Substitutions in a minibinder against a putative Se/S carrier protein-like domain-containing protein

Target sequence: MIKEETFLLLAADSTHLIIKSEKLLKENEIECRIIPLPSEVKATCGLSIRLELEYKERADEILKSNGIELEKYSVIKKGLKKHIEKIN

Starting binder sequence: SNDSKEKIDWFRENAEGMRADYLQIIKEADVKDLKSLLEEMLNELDSFYKHMVPGFGASPKERAAFRKIIDDIMAELRAAVEAKLKAAAQ

Here is the predicted structure of the unmutated complex.
Amino acid sequence: MIKEETFLLLAADSTHLIIKSEKLLKENEIECRIIPLPSEVKATCGLSIRLELEYKERADEILKSNGIELEKYSVIKKGLKKHIEKIN
Amino acid sequence: SNDSKEKIDWFRENAEGMRADYLQIIKEADVKDLKSLLEEMLNELDSFYKHMVPGFGASPKERAAFRKIIDDIMAELRAAVEAKLKAAAQ
């Protein structure tokens, strides 16, 4: 039985920015991890950050206070299949 | 140095998350889907390596360590799929 998961996805064109952001979020005690950028978001390969939706406001504040802006998406995942919606 | 160890540990931690996800998907998947899922997973792991390495500005030694981590995961996924295919054929 394949689990369905819902999470927040943070994306940017710069892989360096994604790595920096993930480190910053973890240093501020937000559980998150880097995953491949889903092809549903962009045709090119890249990196993104997944985290629980409950952390969205804290993550937004931490990133903003460090001058970092990332694209945000809500993801519903079942196996490798993803349903993705851009959010604010 | 400690910086290299930190980069390698950080890479391993992130790759481990992908490994855990993929093994669970293989466990839950229908047998008919296993080969196509494996191909997709291997492509995602290879892409992850290629994009993560430049983001760290990795040295040749660090790149070799990252490559080994990814290769070991790929081998494990191939073995898991092979085992499930064999079990289904019995």

The target was a putative Se/S carrier protein-like domain-containing protein from Fusobacteriaceae, possibly a single domain of it, and the binder had 90 residues. All structures and binding outcomes described here were computed, not measured.

The binder met the site with two helices. On its first helix, Trp10 and Glu13 faced target Glu22, Lys23 and Lys26, while Asn14, Met18 and Asp21 lay along the target strand bearing Arg33, Ile34 and Pro36. Binder Glu28 reached the target's N-terminus. On the binder's second helix, Ser47, Phe48, His51, Met52 and Phe56 covered a largely nonpolar surface formed by target Ile19, Ile34, Cys45, Gly46 and Leu47. Side chains from both helices gathered around Leu80 in a target loop. The starting design was the initial incumbent, the best design so far, on which each step was built. All substitutions were in the binder.

Step 1. Against the target, Glu40Phe/Phe48Leu/His51Ser made for a far worse predicted binder. Binder Glu40 had rested on target Leu80, Phe48 on target Ile34 and Leu47, and His51 on target Cys45, Gly46 and Leu47. The variant could not be placed reliably, so its contacts were unknown. The smaller leucine and serine may have left the nonpolar surface poorly covered.

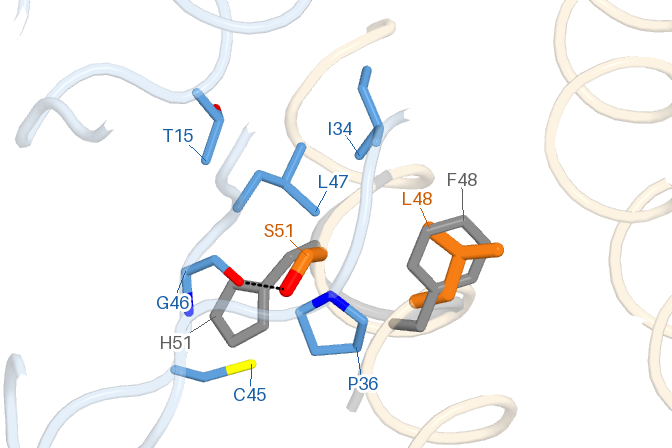
His51Ser and Phe48Leu near target Ile34, Cys45 and Leu47, with old side chains in gray, new ones in orange and target residues in blue. The close-ups each come from a single predicted structure, whose polar contacts are dashed; the discussion ignores those that don't recur across predictions.

Step 2. Versus the incumbent, Glu13Asp/Ile25Thr/His51Asn was predicted to bind worse. The shorter Asp13 lost the salt bridge to target Lys26, and Thr25 no longer held against target Gly79 and Leu80. Asn51 kept target Gly46 and Leu47 but not Cys45. Binder Tyr22 also left target Leu80, so the decline may reflect losses spread across the interface.

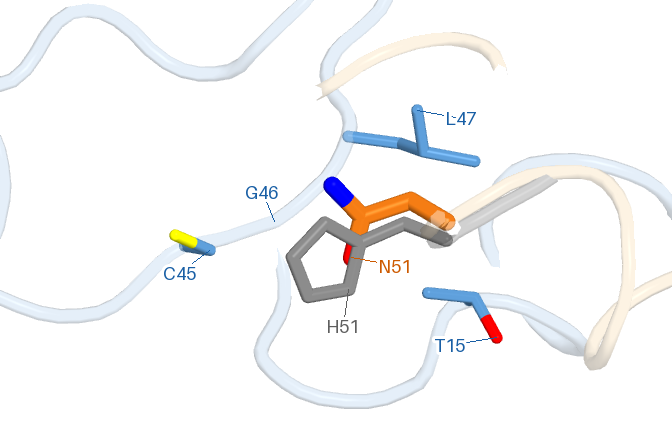
His51Asn beside target Thr15, Cys45, Gly46 and Leu47.

Step 3. With Ile25Met/Glu28Met/Glu44Ile, the binder was expected to bind far less readily, and no dependable complex emerged. Binder Ile25 had lain against target Gly79 and Leu80, Glu28 had hydrogen-bonded to the backbone of target Lys3, and Glu44 had only grazed target Pro36 and Leu80. These contacts did not reveal which substitution mattered.

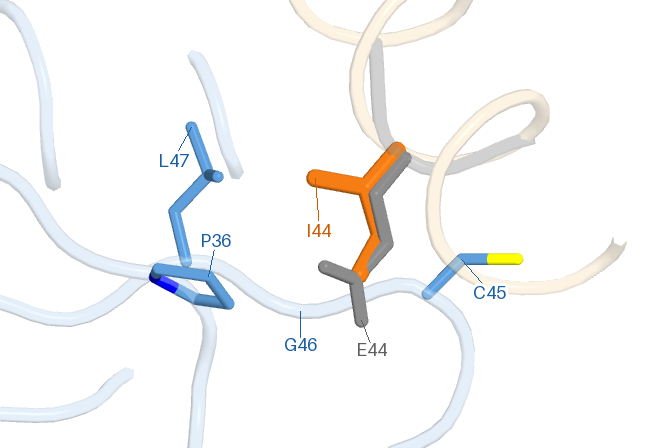
Glu44Ile near target Pro36, Cys45 and Leu47, with the old binder laid onto the new pose.

Step 4. The binder bearing Asn14His/Met52Ser was predicted to engage the target less tightly than the incumbent did, and its position was uncertain. Binder Asn14 had hydrogen-bonded to the backbone of target Ile34, and Met52 had covered target Ile19 and Ile34. Histidine may not reproduce the amide's geometry, and serine offers little nonpolar surface to isoleucines.

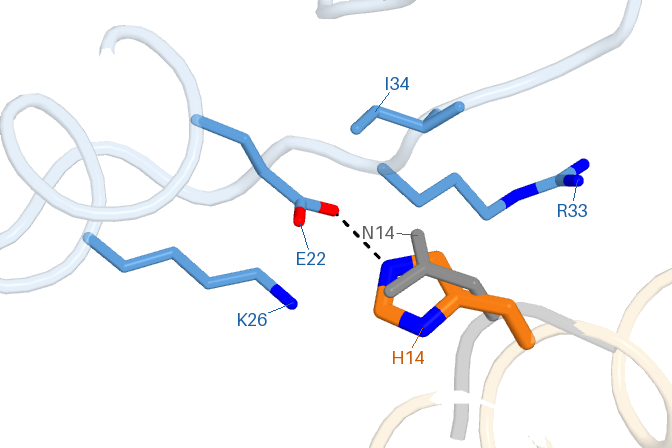
Asn14His among target Glu22, Lys26, Arg33 and Ile34.

Step 5. In this binder, Trp10Phe/Glu13Asp/Glu28Lys greatly reduced computed binding and left no trustworthy arrangement to inspect. Phenylalanine cannot donate the hydrogen bond that Trp10 had made to target Glu22, and Asp13 may have fallen short of target Lys26. Lys28 reversed the charge of a side chain that had bonded to the backbone of target Lys3.

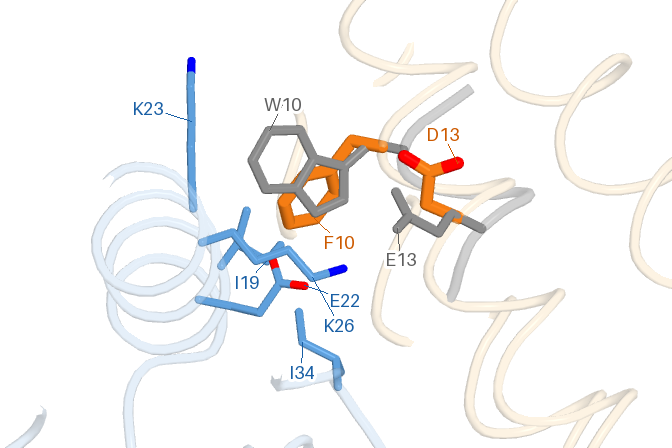
Trp10Phe and Glu13Asp facing target Glu22, Lys23 and Lys26.

Step 6. The binder was altered by Glu28Arg/Glu40Leu/Phe48Ile, and its modelled grip was greatly loosened. The original residues had met the target's N-terminus, Leu80 and the Ile34–Leu47 surface, respectively, but the new contacts could not be established. One possibility is that branched isoleucine could not fill the space of the flat Phe48 ring.

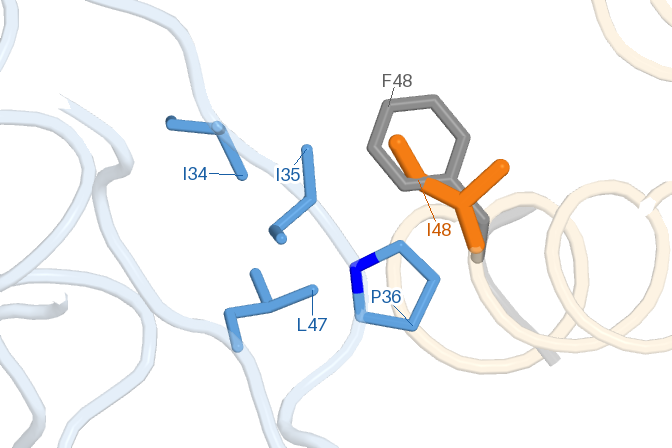
Phe48Ile near target Ile34, Pro36 and Leu47.

Step 7. Asp21Ala/Tyr22Gln/Glu44Tyr made for a much worse binder in the prediction, with no settled placement. Alanine removed the carboxylate that had paired with target Arg33, although it also removed a like charge near target Glu5. Glutamine replaced the ring that had leaned on target Leu80, and Tyr44 may have crowded a spot where contact had been light.

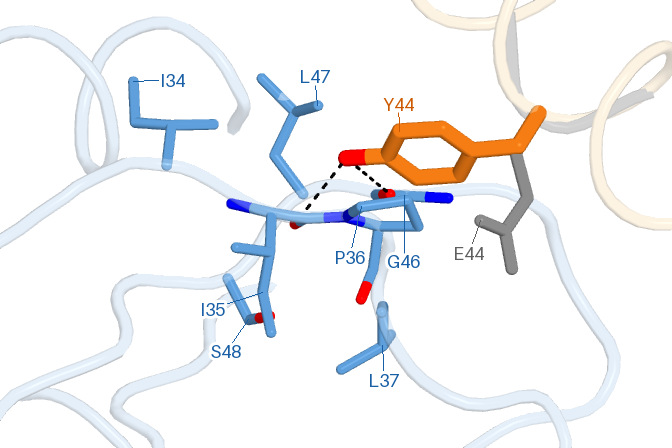
Glu44Tyr near target Pro36, Gly46 and Leu47, with the old binder superimposed on the new pose.

Step 8. Compared with the incumbent, Asn14Arg/Gly55Leu bound worse in the model. Arg14 traded the backbone hydrogen bond with target Ile34 for a salt bridge to target Glu22, close to the like charge of Lys26. Binder Trp10 lost its own bond to that glutamate and shifted onto target Ile19 and Ile34, suggesting competition. Leu55 pressed on target Thr15 and Ile19, which glycine had only brushed.

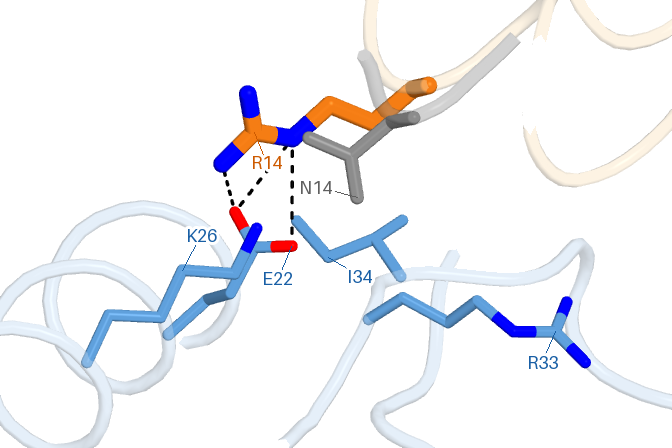
Asn14Arg with target Glu22, Lys26, Arg33 and Ile34.

Step 9. Carrying His51Asn/Gly55Leu, the binder was predicted to bind far less readily and could not be positioned with confidence. Binder His51 had covered target Cys45 through Leu47, while Gly55 had sat just within reach of target Thr15, His16 and Ile19. Both Leu55 variants had now declined, suggesting that bulk there was unhelpful, though neither isolated it.

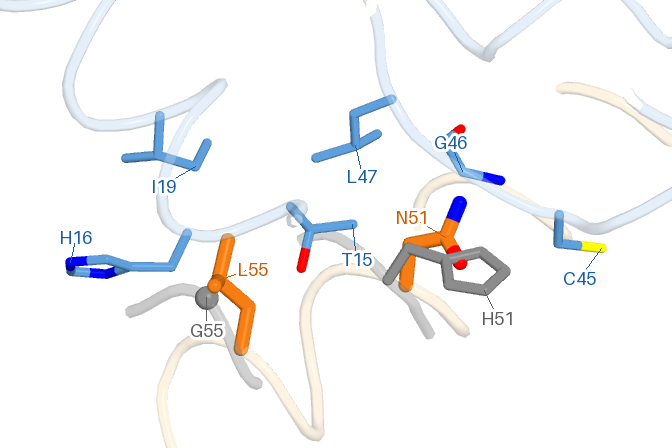
His51Asn and Gly55Leu near target Thr15, His16, Ile19 and Leu47.

Step 10. The binder bearing Trp10Met/Glu40Ile was expected to engage the target less tightly than the incumbent did. Ile40 preserved the contact with target Leu80, but Met10 only skimmed the target helix and lost the hydrogen bond to Glu22. Binder Phe48 also left target Leu47. New links from binder Glu6 and Asn14 to target Lys23 and Glu22, respectively, apparently did not compensate.

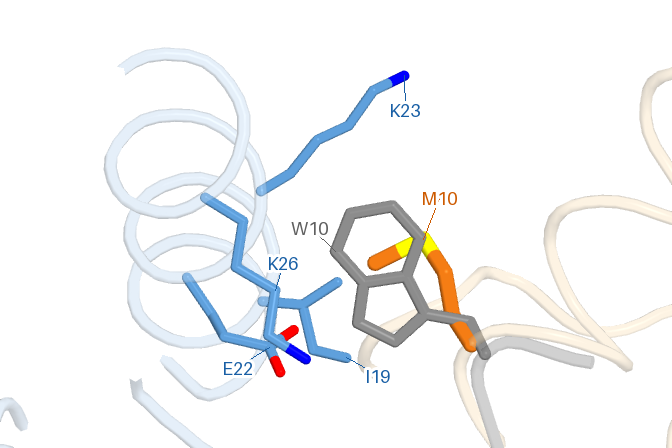
Trp10Met facing target Ile19, Glu22, Lys23 and Lys26.

Step 11. In this binder, Leu37Trp/His51Gln/Met52Leu did not appreciably alter predicted binding. Trp37 extended the contact with target Leu80 to Ile2 and Gly79, and Gln51 kept the histidine's partners. Leu52 stayed on target Ile19 while exchanging Ile34 for Leu47. These positions seemed tolerant of change, but the substitutions were not carried forward.

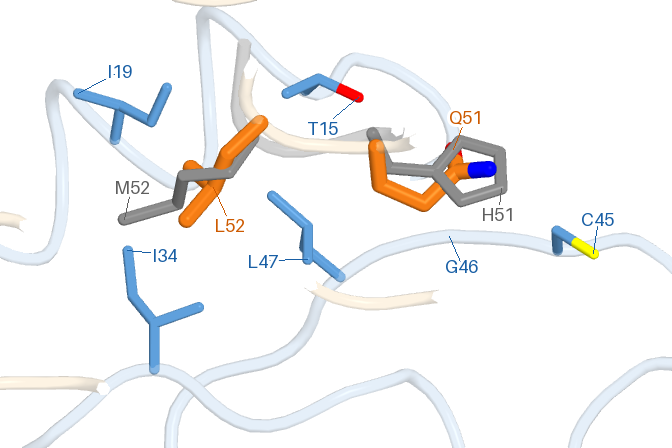
His51Gln and Met52Leu beside target Ile19, Ile34, Cys45 and Leu47.

Step 12. The binder was altered by Gly17Tyr/Glu28Asn, and its computed grip stayed about as it was. Tyr17 settled against target Arg33, which glycine had scarcely reached, while binder Asp21 lost its salt bridge to that arginine. Asn28 withdrew from the target's N-terminus except for a faint touch on Met1. Gains and losses may have cancelled, and the incumbent was retained.

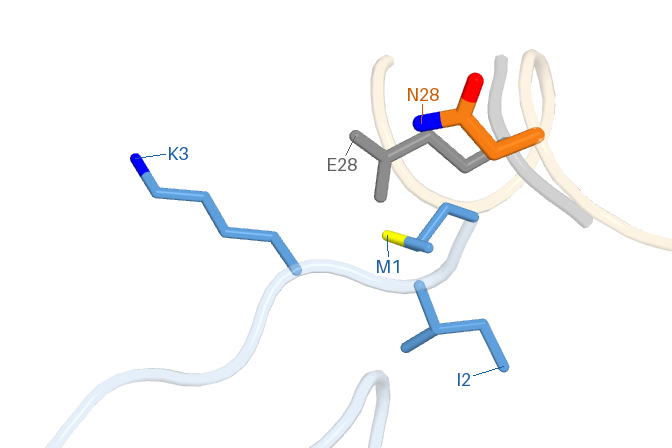
Glu28Asn beside target Met1, Ile2 and Lys3.

Step 13. Against the target, Glu40Ala/Gly55Asp made for a far worse modelled binder whose orientation was unresolved. Alanine removed most of a side chain that had rested on target Leu80. Aspartate added bulk and charge near target Thr15, His16 and Ile19, where glycine may have permitted a close approach.

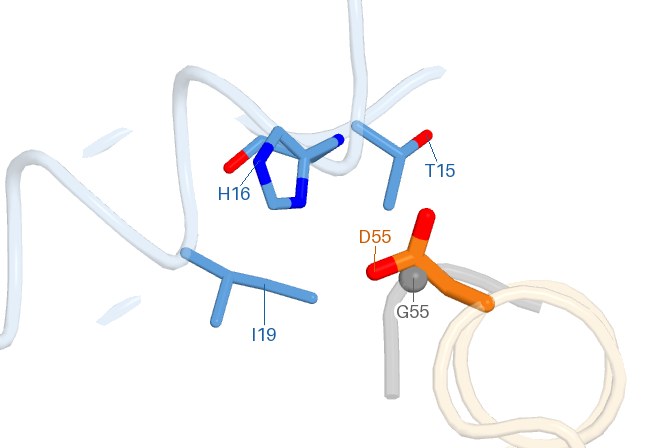
Gly55Asp near target Thr15, His16 and Ile19.

Step 14. Versus the incumbent, Tyr22Met/Leu37Ser was predicted to bind far worse, and its contacts could not be assigned. Binder Tyr22 and Leu37 had both flanked target Leu80. Losing the aromatic ring and shortening the leucine together may have opened the enclosure around that nonpolar side chain.

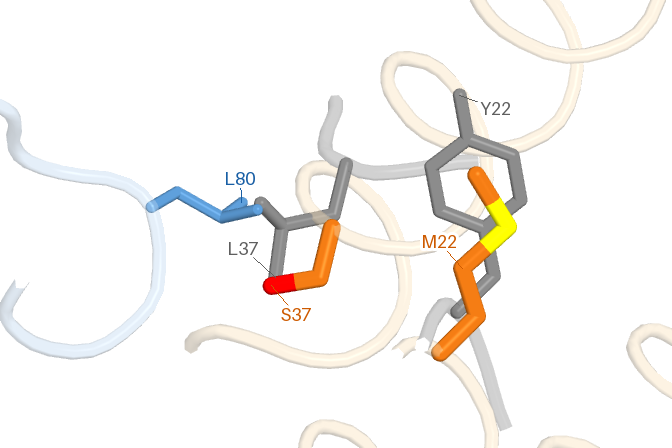
Leu37Ser and Tyr22Met around target Leu80.

Step 15. With Ser47Gly/Phe56Gln, the binder was expected to bind less readily. Gly47 gave up the contact with target Cys45, and glycine tends to destabilize helices. Gln56 still touched target Ile19, but its polar amide was probably a poorer partner for isoleucine than the phenyl ring had been.

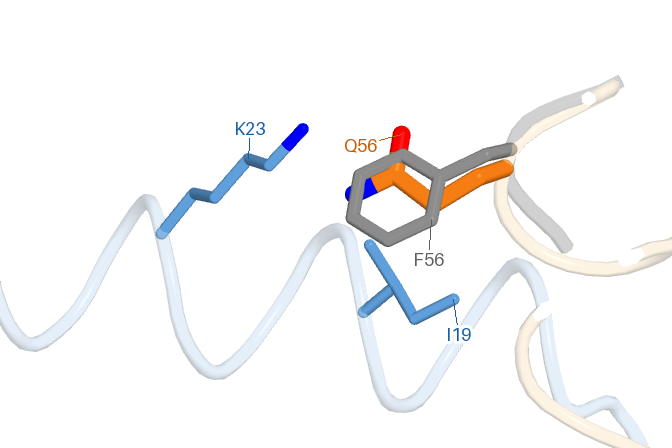
Phe56Gln beside target Ile19 and Lys23.

Step 16. The binder bearing Leu37Asp/His51Asn/Pro54Ile was predicted to engage the target more tightly than the incumbent did, and it became the new incumbent. Asp37 kept the contact with target Leu80, and Asn51 exchanged target Cys45 for Thr15 while retaining Gly46 and Leu47. Ile54 just reached target Thr15, whereas proline had made no lasting contact. Asn51 had also appeared in poorer variants, so replacing the rigid proline may have helped the backbone settle, but no substitution could be credited alone.

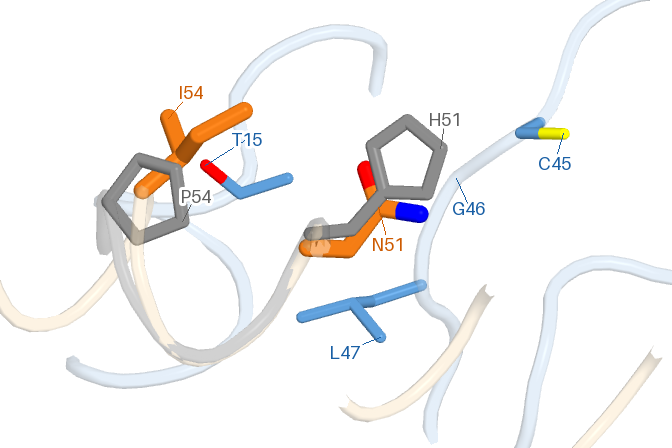
His51Asn and Pro54Ile near target Thr15, Cys45, Gly46 and Leu47.

Step 17. In the new incumbent, Trp10Arg/Ile25Thr greatly boosted predicted binding and was kept. Trp10 had hydrogen-bonded to target Glu22. Arg10 formed a salt bridge with it and a hydrogen bond to the backbone of target Ile19, while lying against target Lys23 despite their like charges. Thr25 retained the contacts with target Gly79 and Leu80, unlike in step 2. The arginine's polar bonds offered a plausible explanation, although it was not tested alone.

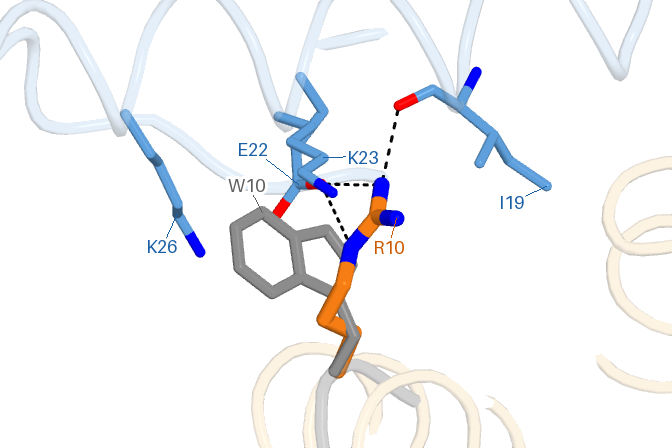
Trp10Arg facing target Ile19, Glu22, Lys23 and Lys26.

The best design overall carried Trp10Arg/Ile25Thr/Leu37Asp/His51Asn/Pro54Ile. It had a confidently modelled interface and was predicted to bind far better than the starting design.

Final binder sequence: SNDSKEKIDRFRENAEGMRADYLQTIKEADVKDLKSDLEEMLNELDSFYKNMVIGFGASPKERAAFRKIIDDIMAELRAAVEAKLKAAAQ

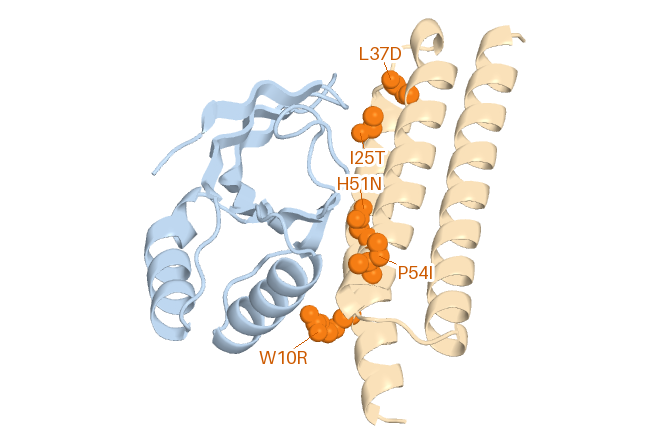
The whole final complex, with the target in pale blue, the binder in pale orange and side chains that differ from the start as orange spheres.

Along the binder's first helix, the predictions favored polar side chains matched to the target's charges: arginine at position 10 for target Glu22, glutamates at 6 and 13 for target Lys23 and Lys26, and aspartate at 21 for target Arg33 and Arg50. The small amide of binder Asn14 bridged target Glu22 and the Ile34 backbone. Target Ile19, Ile34, Pro36 and Leu47 were covered by large nonpolar side chains, binder Met18, Phe48, Met52 and Phe56, with Asn51 alongside. Binder Tyr22, Glu40 and Met41 surrounded target Leu80, where positions 25 and 37 could be polar while keeping contact.

The predictions disfavored variants that replaced the rings of binder Tyr22, Phe48 or Phe56, shortened Glu13, changed Asn14, Glu40 or Glu44, added a side chain at Gly55, or left position 10 without a side-chain hydrogen-bond donor. Because every step combined substitutions, these preferences remain inferences about individual positions.